The target is phosphoribosylaminoimidazole carboxylase.

Target sequence: MTKVVIIMGSKSDFEFADKIVKTLKDFGIHYELRIASAHKTPEKVLEILREYEKGNENLVYITIAGRSNALSGMVDANTRYPVIACPLYSEKFSGIDIFSSLRMPSGVAPLVILEPESAALAAAKILSLKDQKLGEKVSEYQRKMKDKLEREDEELRKG

Starting nanobody, numbered sequentially along the chain: QVQLQESGGGLVQPGGSLRLSCAASGSTFIIIYMGWYRQAPGKQRELVAAIRLVGKTNYADSVKGRFTISRDNAKNTVYLQMNSLKPEDTAVYYCTAEYGRSDGPYWGQGTQVTVSS

Folding the sequences together gives this model.
């Protein structure tokens, strides 16, 4: 089954995660929300990964953790499935905290997408490699974006 | 199997109050959204009130100031306090819930609210 698993570091991340969920729904992608913190509940993170190990062949993880992000690297190092880090912005660090998502040790390779709607699109593109209907939806999405811009250009030229 | 059980409907006079309850069972996933819709005879189902996981609420304009939605996360239960009821509020009220997974939304079977003299 084609699926996205979103792991949030805490319940307070839900509003950010919901932006991802809305876009996944638009693509018709099954999703599941989970809560686990790499720093506070590392055993729970590993338990979650083991749950998905046995059943799904077409899966992407999206991790949501800002500030000192240990979650995406921990998930990536312990699954064969692709991992997209979608770290939320923190005013406390003026965005510099993003380096905790980018500076991974050798052998750890999560993807990083900052915009939540784009993280869902990236997941859709990856999953579409094994899901032809999803690939058609991604192409339709891209066609709609092109049509919108062409219509806007026409409107501008008309005054 | 997810089940939503509504209760608290009934017959009430204009200006009266009712409190609807909806208990969700059958899943271990977090409930991210609970809400109430209503449908009067011959009309489309419409949103009445909704409450999200972190407590944010949304109300239809026709019920603002009169209805209050709340939830008890420990009981997986949502409540709709309906005050200053009007005949126009007469409808079947349906509970809905979305879990932190894509297999919903789920709906209750509805509870009748009748507001008449």
């Amino acid at each position: 089954m084609t699926k996205v698993v979103i792991i949030m570091g805490s319940k307070s991340d839900f509003e950010f995660a919901d932006k991802i969920v809305k876009t996944l729904k638009d693509f018709g992608i099954h999703y599941e929300l989970r809560i686990a913190s790499a720093h506070k509940t590392p055993e729970k993170v590993l338990e979650i990964l083991r749950e998905y190990e046995k059943g799904n062949e077409n899966l992407v993880y999206i991790t949501i953790a800002g500030r000192s992000n240990a979650l995406s690297g921990m998930v990536d190092a312990n699954t064969r499935y692709p991992v997209i880090a979608c770290p939320l912005y923190s005013e406390k660090f003026s965005g510099i905290d993003i380096f905790s998502s980018l500076r991974m040790p050798s052998g750890v390779a999560p993807l990083v997408i900052l915009e939540p709607e784009s993280a869902a699109l990236a997941a859709a593109k990856i999953l579409s490699l094994k899901d032809q209907k999803l690939g058609e939806k991604v192409s339709e999405y891209q066609r709609k974006m092109k049509d919108k811009l062409e219509r806007e250009d026409e409107e501008l030229r008309k005054g | 199997q997810v089940q939503l059980q509504e209760s608290g409907g009934g017959l009430v006079q204009p200006g009266g109050s009712l409190r609807l309850s909806c208990a969700a069972s059958g899943s271990t996933f977090i409930i991210i959204y609970m809400g109430w819709y209503r449908q009067a005879p011959g009309k489309q189902r419409e949103l009445v009130a909704a409450i999200r996981l972190v407590g944010k609420t949304n109300y239809a304009d026709s019920v603002k100031g009169r209805f209050t939605i709340s939830r008890d996360n420990a009981k997986n239960t949502v409540y709709l306090q309906m005050n200053s009821l009007k005949p126009e509020d007469t409808a079947v009220y349906y509970c809905t819930a979305e879990y932190g997974r894509s297999d919903g939304p789920y709906w209750g079977q509805g509870t009748q609210v009748t507001v008449s003299s």

All structures and changes in binding are computed from predicted interfaces, not measured.

The first design changes the binder's phenylalanine 29 to tyrosine and isoleucine 30 to alanine, both in CDR1. Phe29 rests against target Glu32, while Ile30 only grazes target Ile35. The result is a poorer predicted binder than the starting sequence, which remains the incumbent. No reliable bound arrangement emerges, so the added hydroxyl and the shortened side chain cannot be judged separately.

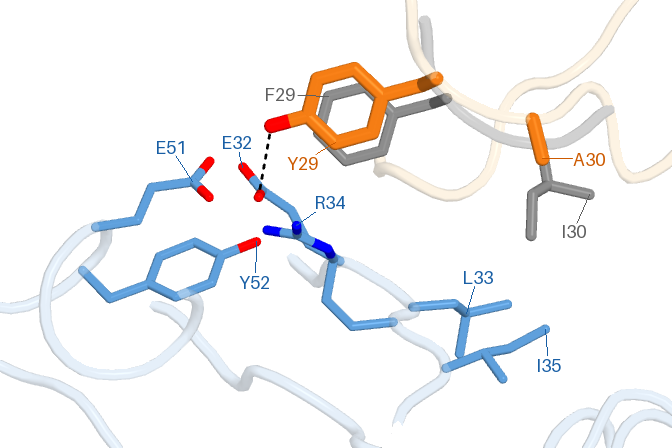
Phenylalanine 29 to tyrosine and isoleucine 30 to alanine near target Glu32 and Ile35, with old side chains gray, new ones orange and target residues blue. Each close-up shows one of several predicted models, with close polar atoms joined by dashes; the discussion ignores those that don't recur across predictions.

In CDR3, glycine 104 goes to glutamate and proline 105 to threonine. Neither original residue touches the target consistently. The modelled interface improves, and this design becomes the incumbent. The new residues make no lasting contact either, and binder Ser102 loses a hydrogen bond to target His30. The contacts do not explain the gain, though replacing glycine and proline may alter the loop's preferred shape.

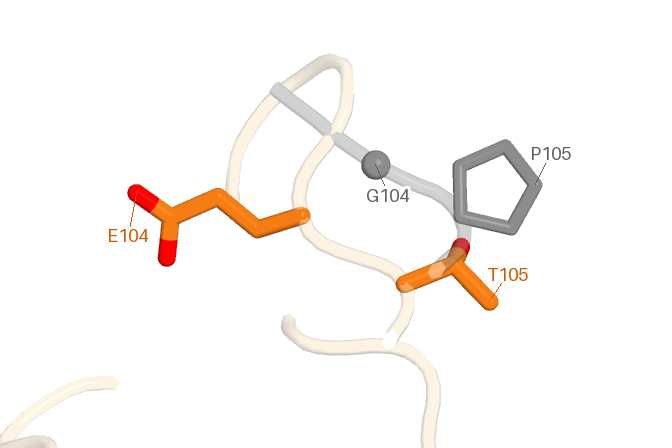
Glycine 104 to glutamate and proline 105 to threonine, with no target residue near enough to draw.

Next come valine 54 to histidine in CDR2 and serine 102 to leucine in CDR3. Val54 lies against target Glu15. Ser102 sits against target His30 and Tyr31, hydrogen bonding to the latter's backbone. The pair is expected to hurt badly and is dropped. The complex cannot be modelled with confidence; either larger side chain might crowd its site.

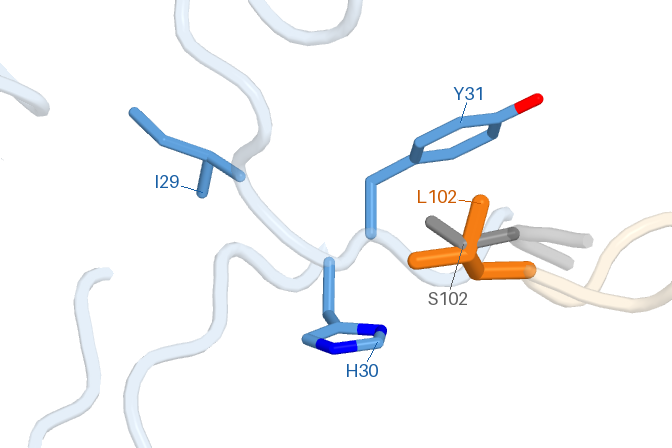
Serine 102 to leucine beside target Ile29, His30 and Tyr31.

Another CDR3 design changes arginine 101 to glutamine and aspartate 103 to serine. In the incumbent, Arg101 forms a salt bridge with target Glu32, and Asp103 brushes target His30. This design greatly underperforms in silico, with no dependable pose. Glutamine is neutral, so losing the charge pair is a plausible cause, although the serine may contribute.

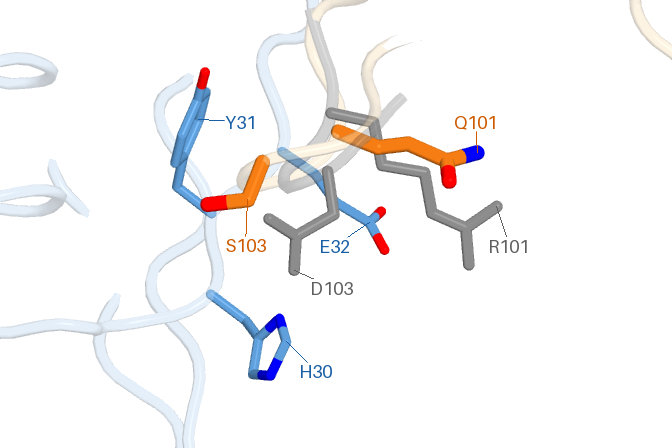
Arginine 101 to glutamine and aspartate 103 to serine near target His30, Tyr31 and Glu32.

Now tyrosine 99 becomes phenylalanine and glycine 100 becomes threonine. Tyr99 hardly reaches target Tyr31, while Gly100 makes a main-chain hydrogen bond with Leu33 on the target's strand. The modelled interface deteriorates sharply, and the incumbent stands. The binder's placement is uncertain, but a branched threonine might fit poorly where two backbones approach so closely.

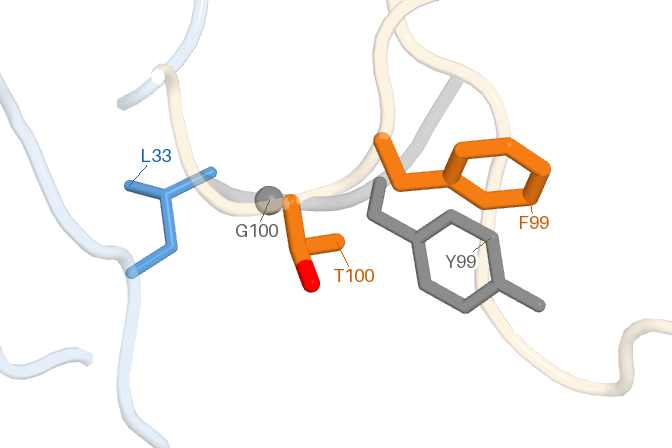
Glycine 100 to threonine and tyrosine 99 to phenylalanine, with target Leu33.

Back in CDR1, phenylalanine 29 changes to proline and tyrosine 33 to isoleucine. Phe29 leans on target Glu32, and Tyr33 hydrogen bonds to Asp18 on the target's helix. This is a much poorer predicted binder, without a trustworthy pose. Isoleucine cannot donate a side-chain hydrogen bond and proline restricts the backbone, so either could be responsible.

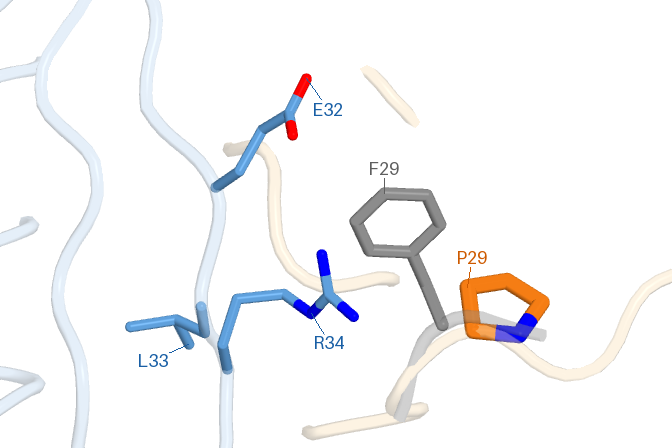
Phenylalanine 29 to proline, laid onto the incumbent's pose beside target Glu32, Leu33 and Arg34.

The following design combines phenylalanine 29 to tryptophan, valine 54 to serine and glutamate 98 to lysine. The first two original residues touch target Glu32 and Glu15, respectively, and Glu98 forms a salt bridge with target Lys25. In silico, the combination underperforms by a wide margin and yields no convincing complex. Turning an attraction to Lys25 into a repulsion is a likely cost, though not an isolated one.

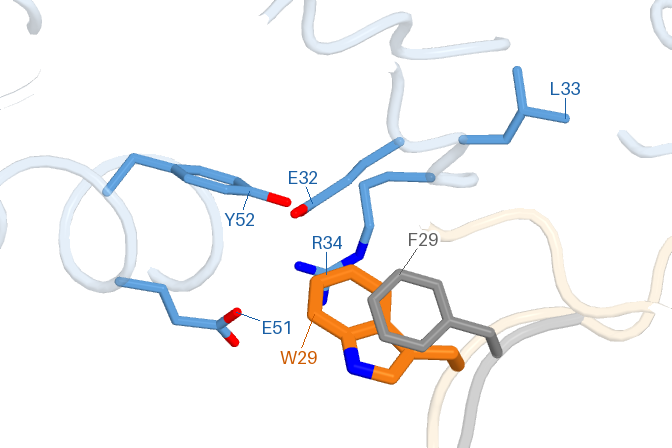
Phenylalanine 29 to tryptophan near target Glu32, Leu33 and Arg34.

Consider tyrosine 33 to arginine together with arginine 52 to threonine. Tyr33 hydrogen bonds to target Asp18, while Arg52, in CDR2, bridges target Glu15 and Asp18 but lies near the like-charged Lys22. The changes are expected to help, and both enter the incumbent. Arg33 takes over the salt bridge to Asp18, despite nearby target Lys22 and Lys25. Thr52 settles against target Phe14, and binder Val54 gains contact with Lys11 and Phe14. Relocating the charge may let CDR2 fit more closely against the helix.

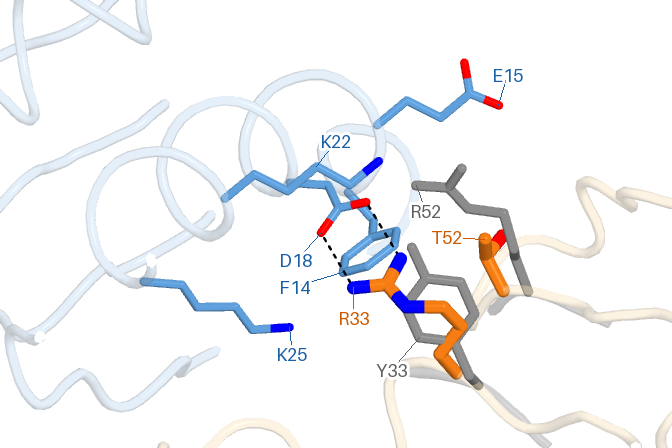
Arginine 52 to threonine and tyrosine 33 to arginine facing target Phe14, Glu15, Asp18, Lys22 and Lys25.

From there, threonine 52 goes to methionine and aspartate 103 to threonine. Thr52 touches target Phe14, and Asp103 now hydrogen bonds to target His30. The design is a far poorer predicted binder and is set aside. With no reliable pose, the cause is unclear; methionine may disturb the fit at Phe14, or threonine may serve His30 less well.

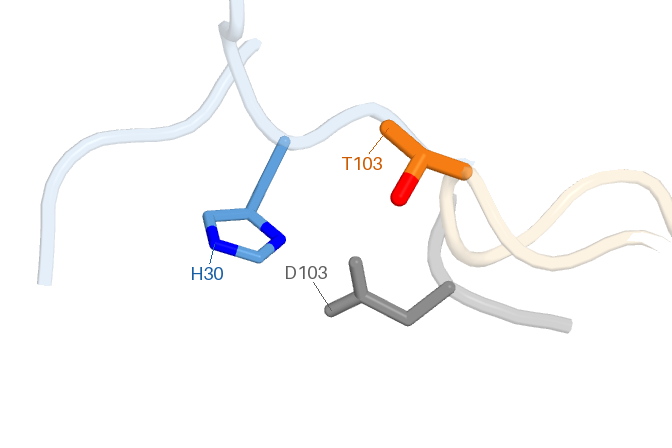
Aspartate 103 to threonine, laid onto the incumbent's pose beside target His30.

Within CDR3, glycine 100 changes to serine, serine 102 to glycine and aspartate 103 to arginine. Gly100 and Ser102 pair with the backbones of target Leu33 and Tyr31, and both Ser102 and Asp103 hydrogen bond to target His30. The modelled interface improves greatly, giving a new incumbent. Both backbone pairings survive. Arg103 lies along the target loop from Gly28 to His30, hydrogen bonding to the Gly28 backbone. Binder Ile32 and Tyr99 gain contacts with target Tyr31, and binder Lys56 gains a salt bridge to Glu15, while Phe29 leaves Glu32. Glycine may give the arginine room to settle, but the credit belongs to the set.

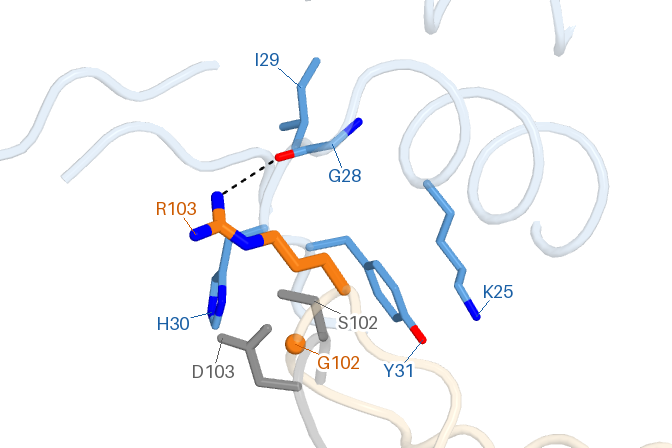
Serine 102 to glycine and aspartate 103 to arginine near target Lys25 and the stretch from Gly28 to Tyr31.

The next changes are lysine 56 to histidine in CDR2 and glutamate 98 to tryptophan in CDR3. The original residues form salt bridges with target Glu15 and Lys25, respectively. Together the changes are expected to hurt severely, so neither is kept. His56 hydrogen bonds to Glu15, Trp98 covers target Val21, Lys22 and Lys25, and binder residues 103 and 104 gain hydrogen bonds to Lys25. These contacts apparently cannot replace two charge pairs.

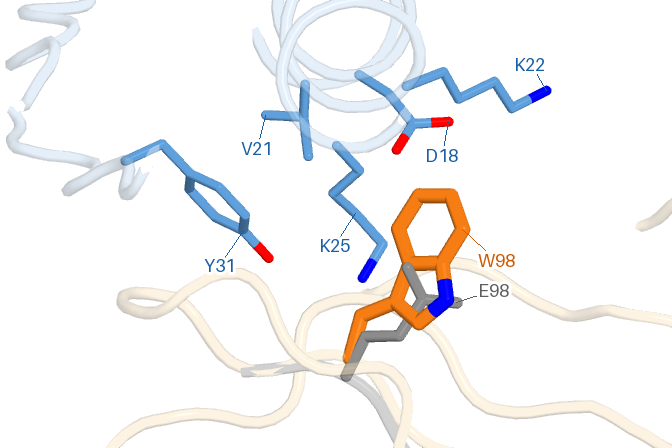
Glutamate 98 to tryptophan near target Val21, Lys22 and Lys25.

Another design takes arginine 33 to phenylalanine and tyrosine 99 to lysine. Arg33 bridges to target Asp18 and rests on Lys22, while Tyr99 has a backbone hydrogen bond with target Tyr31. It heavily underperforms the incumbent in silico, and its pose is unresolved. Phenylalanine offers Asp18 neither charge nor a hydrogen bond, which may matter, as may losing the ring at 99.

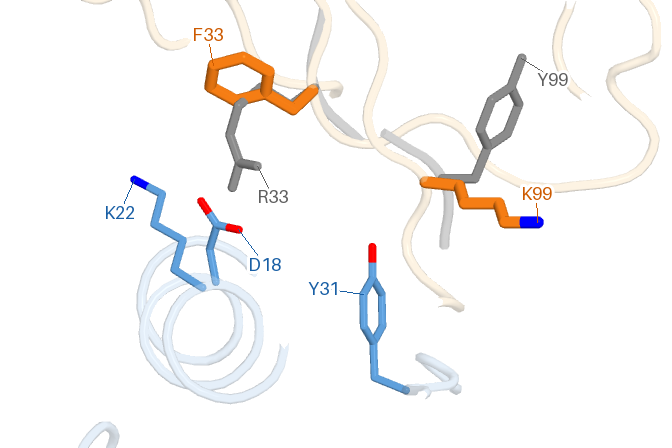
Arginine 33 to phenylalanine and tyrosine 99 to lysine, laid onto the incumbent's pose near target Asp18, Lys22 and Tyr31.

Now arginine 33 becomes lysine, and serine 100 returns to glycine. Arg33 pairs with target Asp18 and touches Lys22; Ser100 bonds to the backbone of target Leu33. The modelled interface deteriorates greatly, leaving the incumbent in place. The Asp18 bridge and the backbone bond both persist, but packing on Lys22 disappears, as does the bridge from binder Lys56 to Glu15. Arginine's broad tip or serine's lower flexibility may help position the binder.

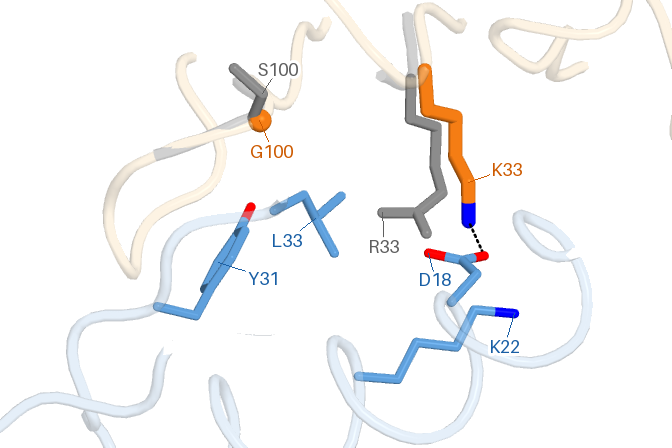
Arginine 33 to lysine and serine 100 to glycine near target Asp18, Lys22, Tyr31 and Leu33.

Valine 54 to isoleucine is then paired with glycine 102 to serine. Val54 nestles against target Lys11, Phe14 and Glu15, and Gly102 bonds to the Tyr31 backbone. The outcome is a much poorer predicted binder. Ile54 keeps the same partners and Ser102 regains its earlier contacts, but binder Arg103 loses target Ile29. Serine may interfere with the arginine's placement, although isoleucine's extra bulk could also count.

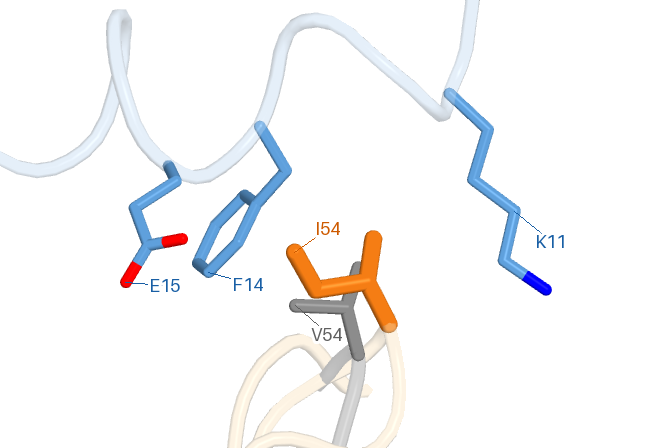
Valine 54 to isoleucine against target Lys11, Phe14 and Glu15.

A further design changes arginine 101 to glycine and glycine 102 to arginine. Arg101 bridges to target Glu32 near the like-charged Arg34, and Gly102 pairs with the Tyr31 backbone. Shifting the arginine is expected to hurt greatly. Gly101 takes over the backbone bond, while Arg102 scarcely contacts Tyr31. The Glu32 bridge is gone, Ser100 trades its main-chain pairing with Leu33 for another hydrogen bond, and Arg103 leaves Ile29. The loop seems to slip out of register with the strand.

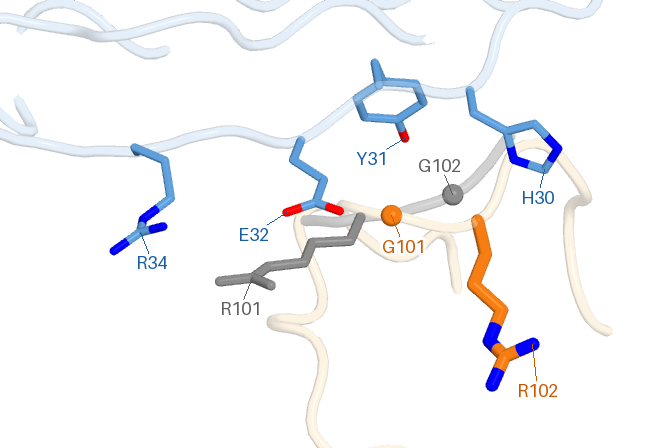
Arginine 101 to glycine and glycine 102 to arginine beside target His30, Tyr31, Glu32 and Arg34.

The best design overall therefore carries Arg33, Thr52, Ser100, Gly102, Arg103, Glu104 and Thr105. It is a far better predicted binder than the start, with a confidently modelled interface.

Final sequence: QVQLQESGGGLVQPGGSLRLSCAASGSTFIIIRMGWYRQAPGKQRELVAAITLVGKTNYADSVKGRFTISRDNAKNTVYLQMNSLKPEDTAVYYCTAEYSRGRETYWGQGTQVTVSS

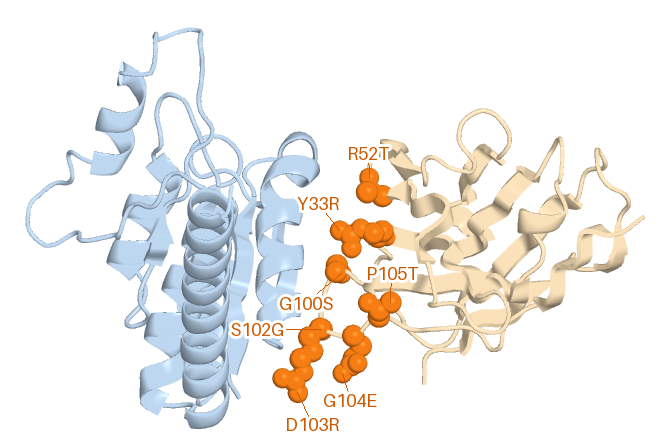
The final complex, with the target pale blue, the binder pale orange and side chains that differ from the start as orange spheres.

Along the target's helix, the predictions favor matched charges: binder Lys56 for Glu15, Arg33 for Asp18 and Glu98 for Lys25, which also hydrogen bonds to Thr105. Around target Phe14 they favor aliphatic or compact side chains, supplied by binder Ile32, Thr52, Leu53 and Val54.

Along the target's strand, they favor CDR3 backbone pairing with Leu33 and Tyr31 through small residues, Ser100 and Gly102. Binder Arg101 between them meets Glu32, and Arg103 covers the loop at Gly28 to His30. The modelled results argue against neutralizing or reversing these charge pairs and against adding bulk at binder positions 54 and 102, though every change was tested alongside others.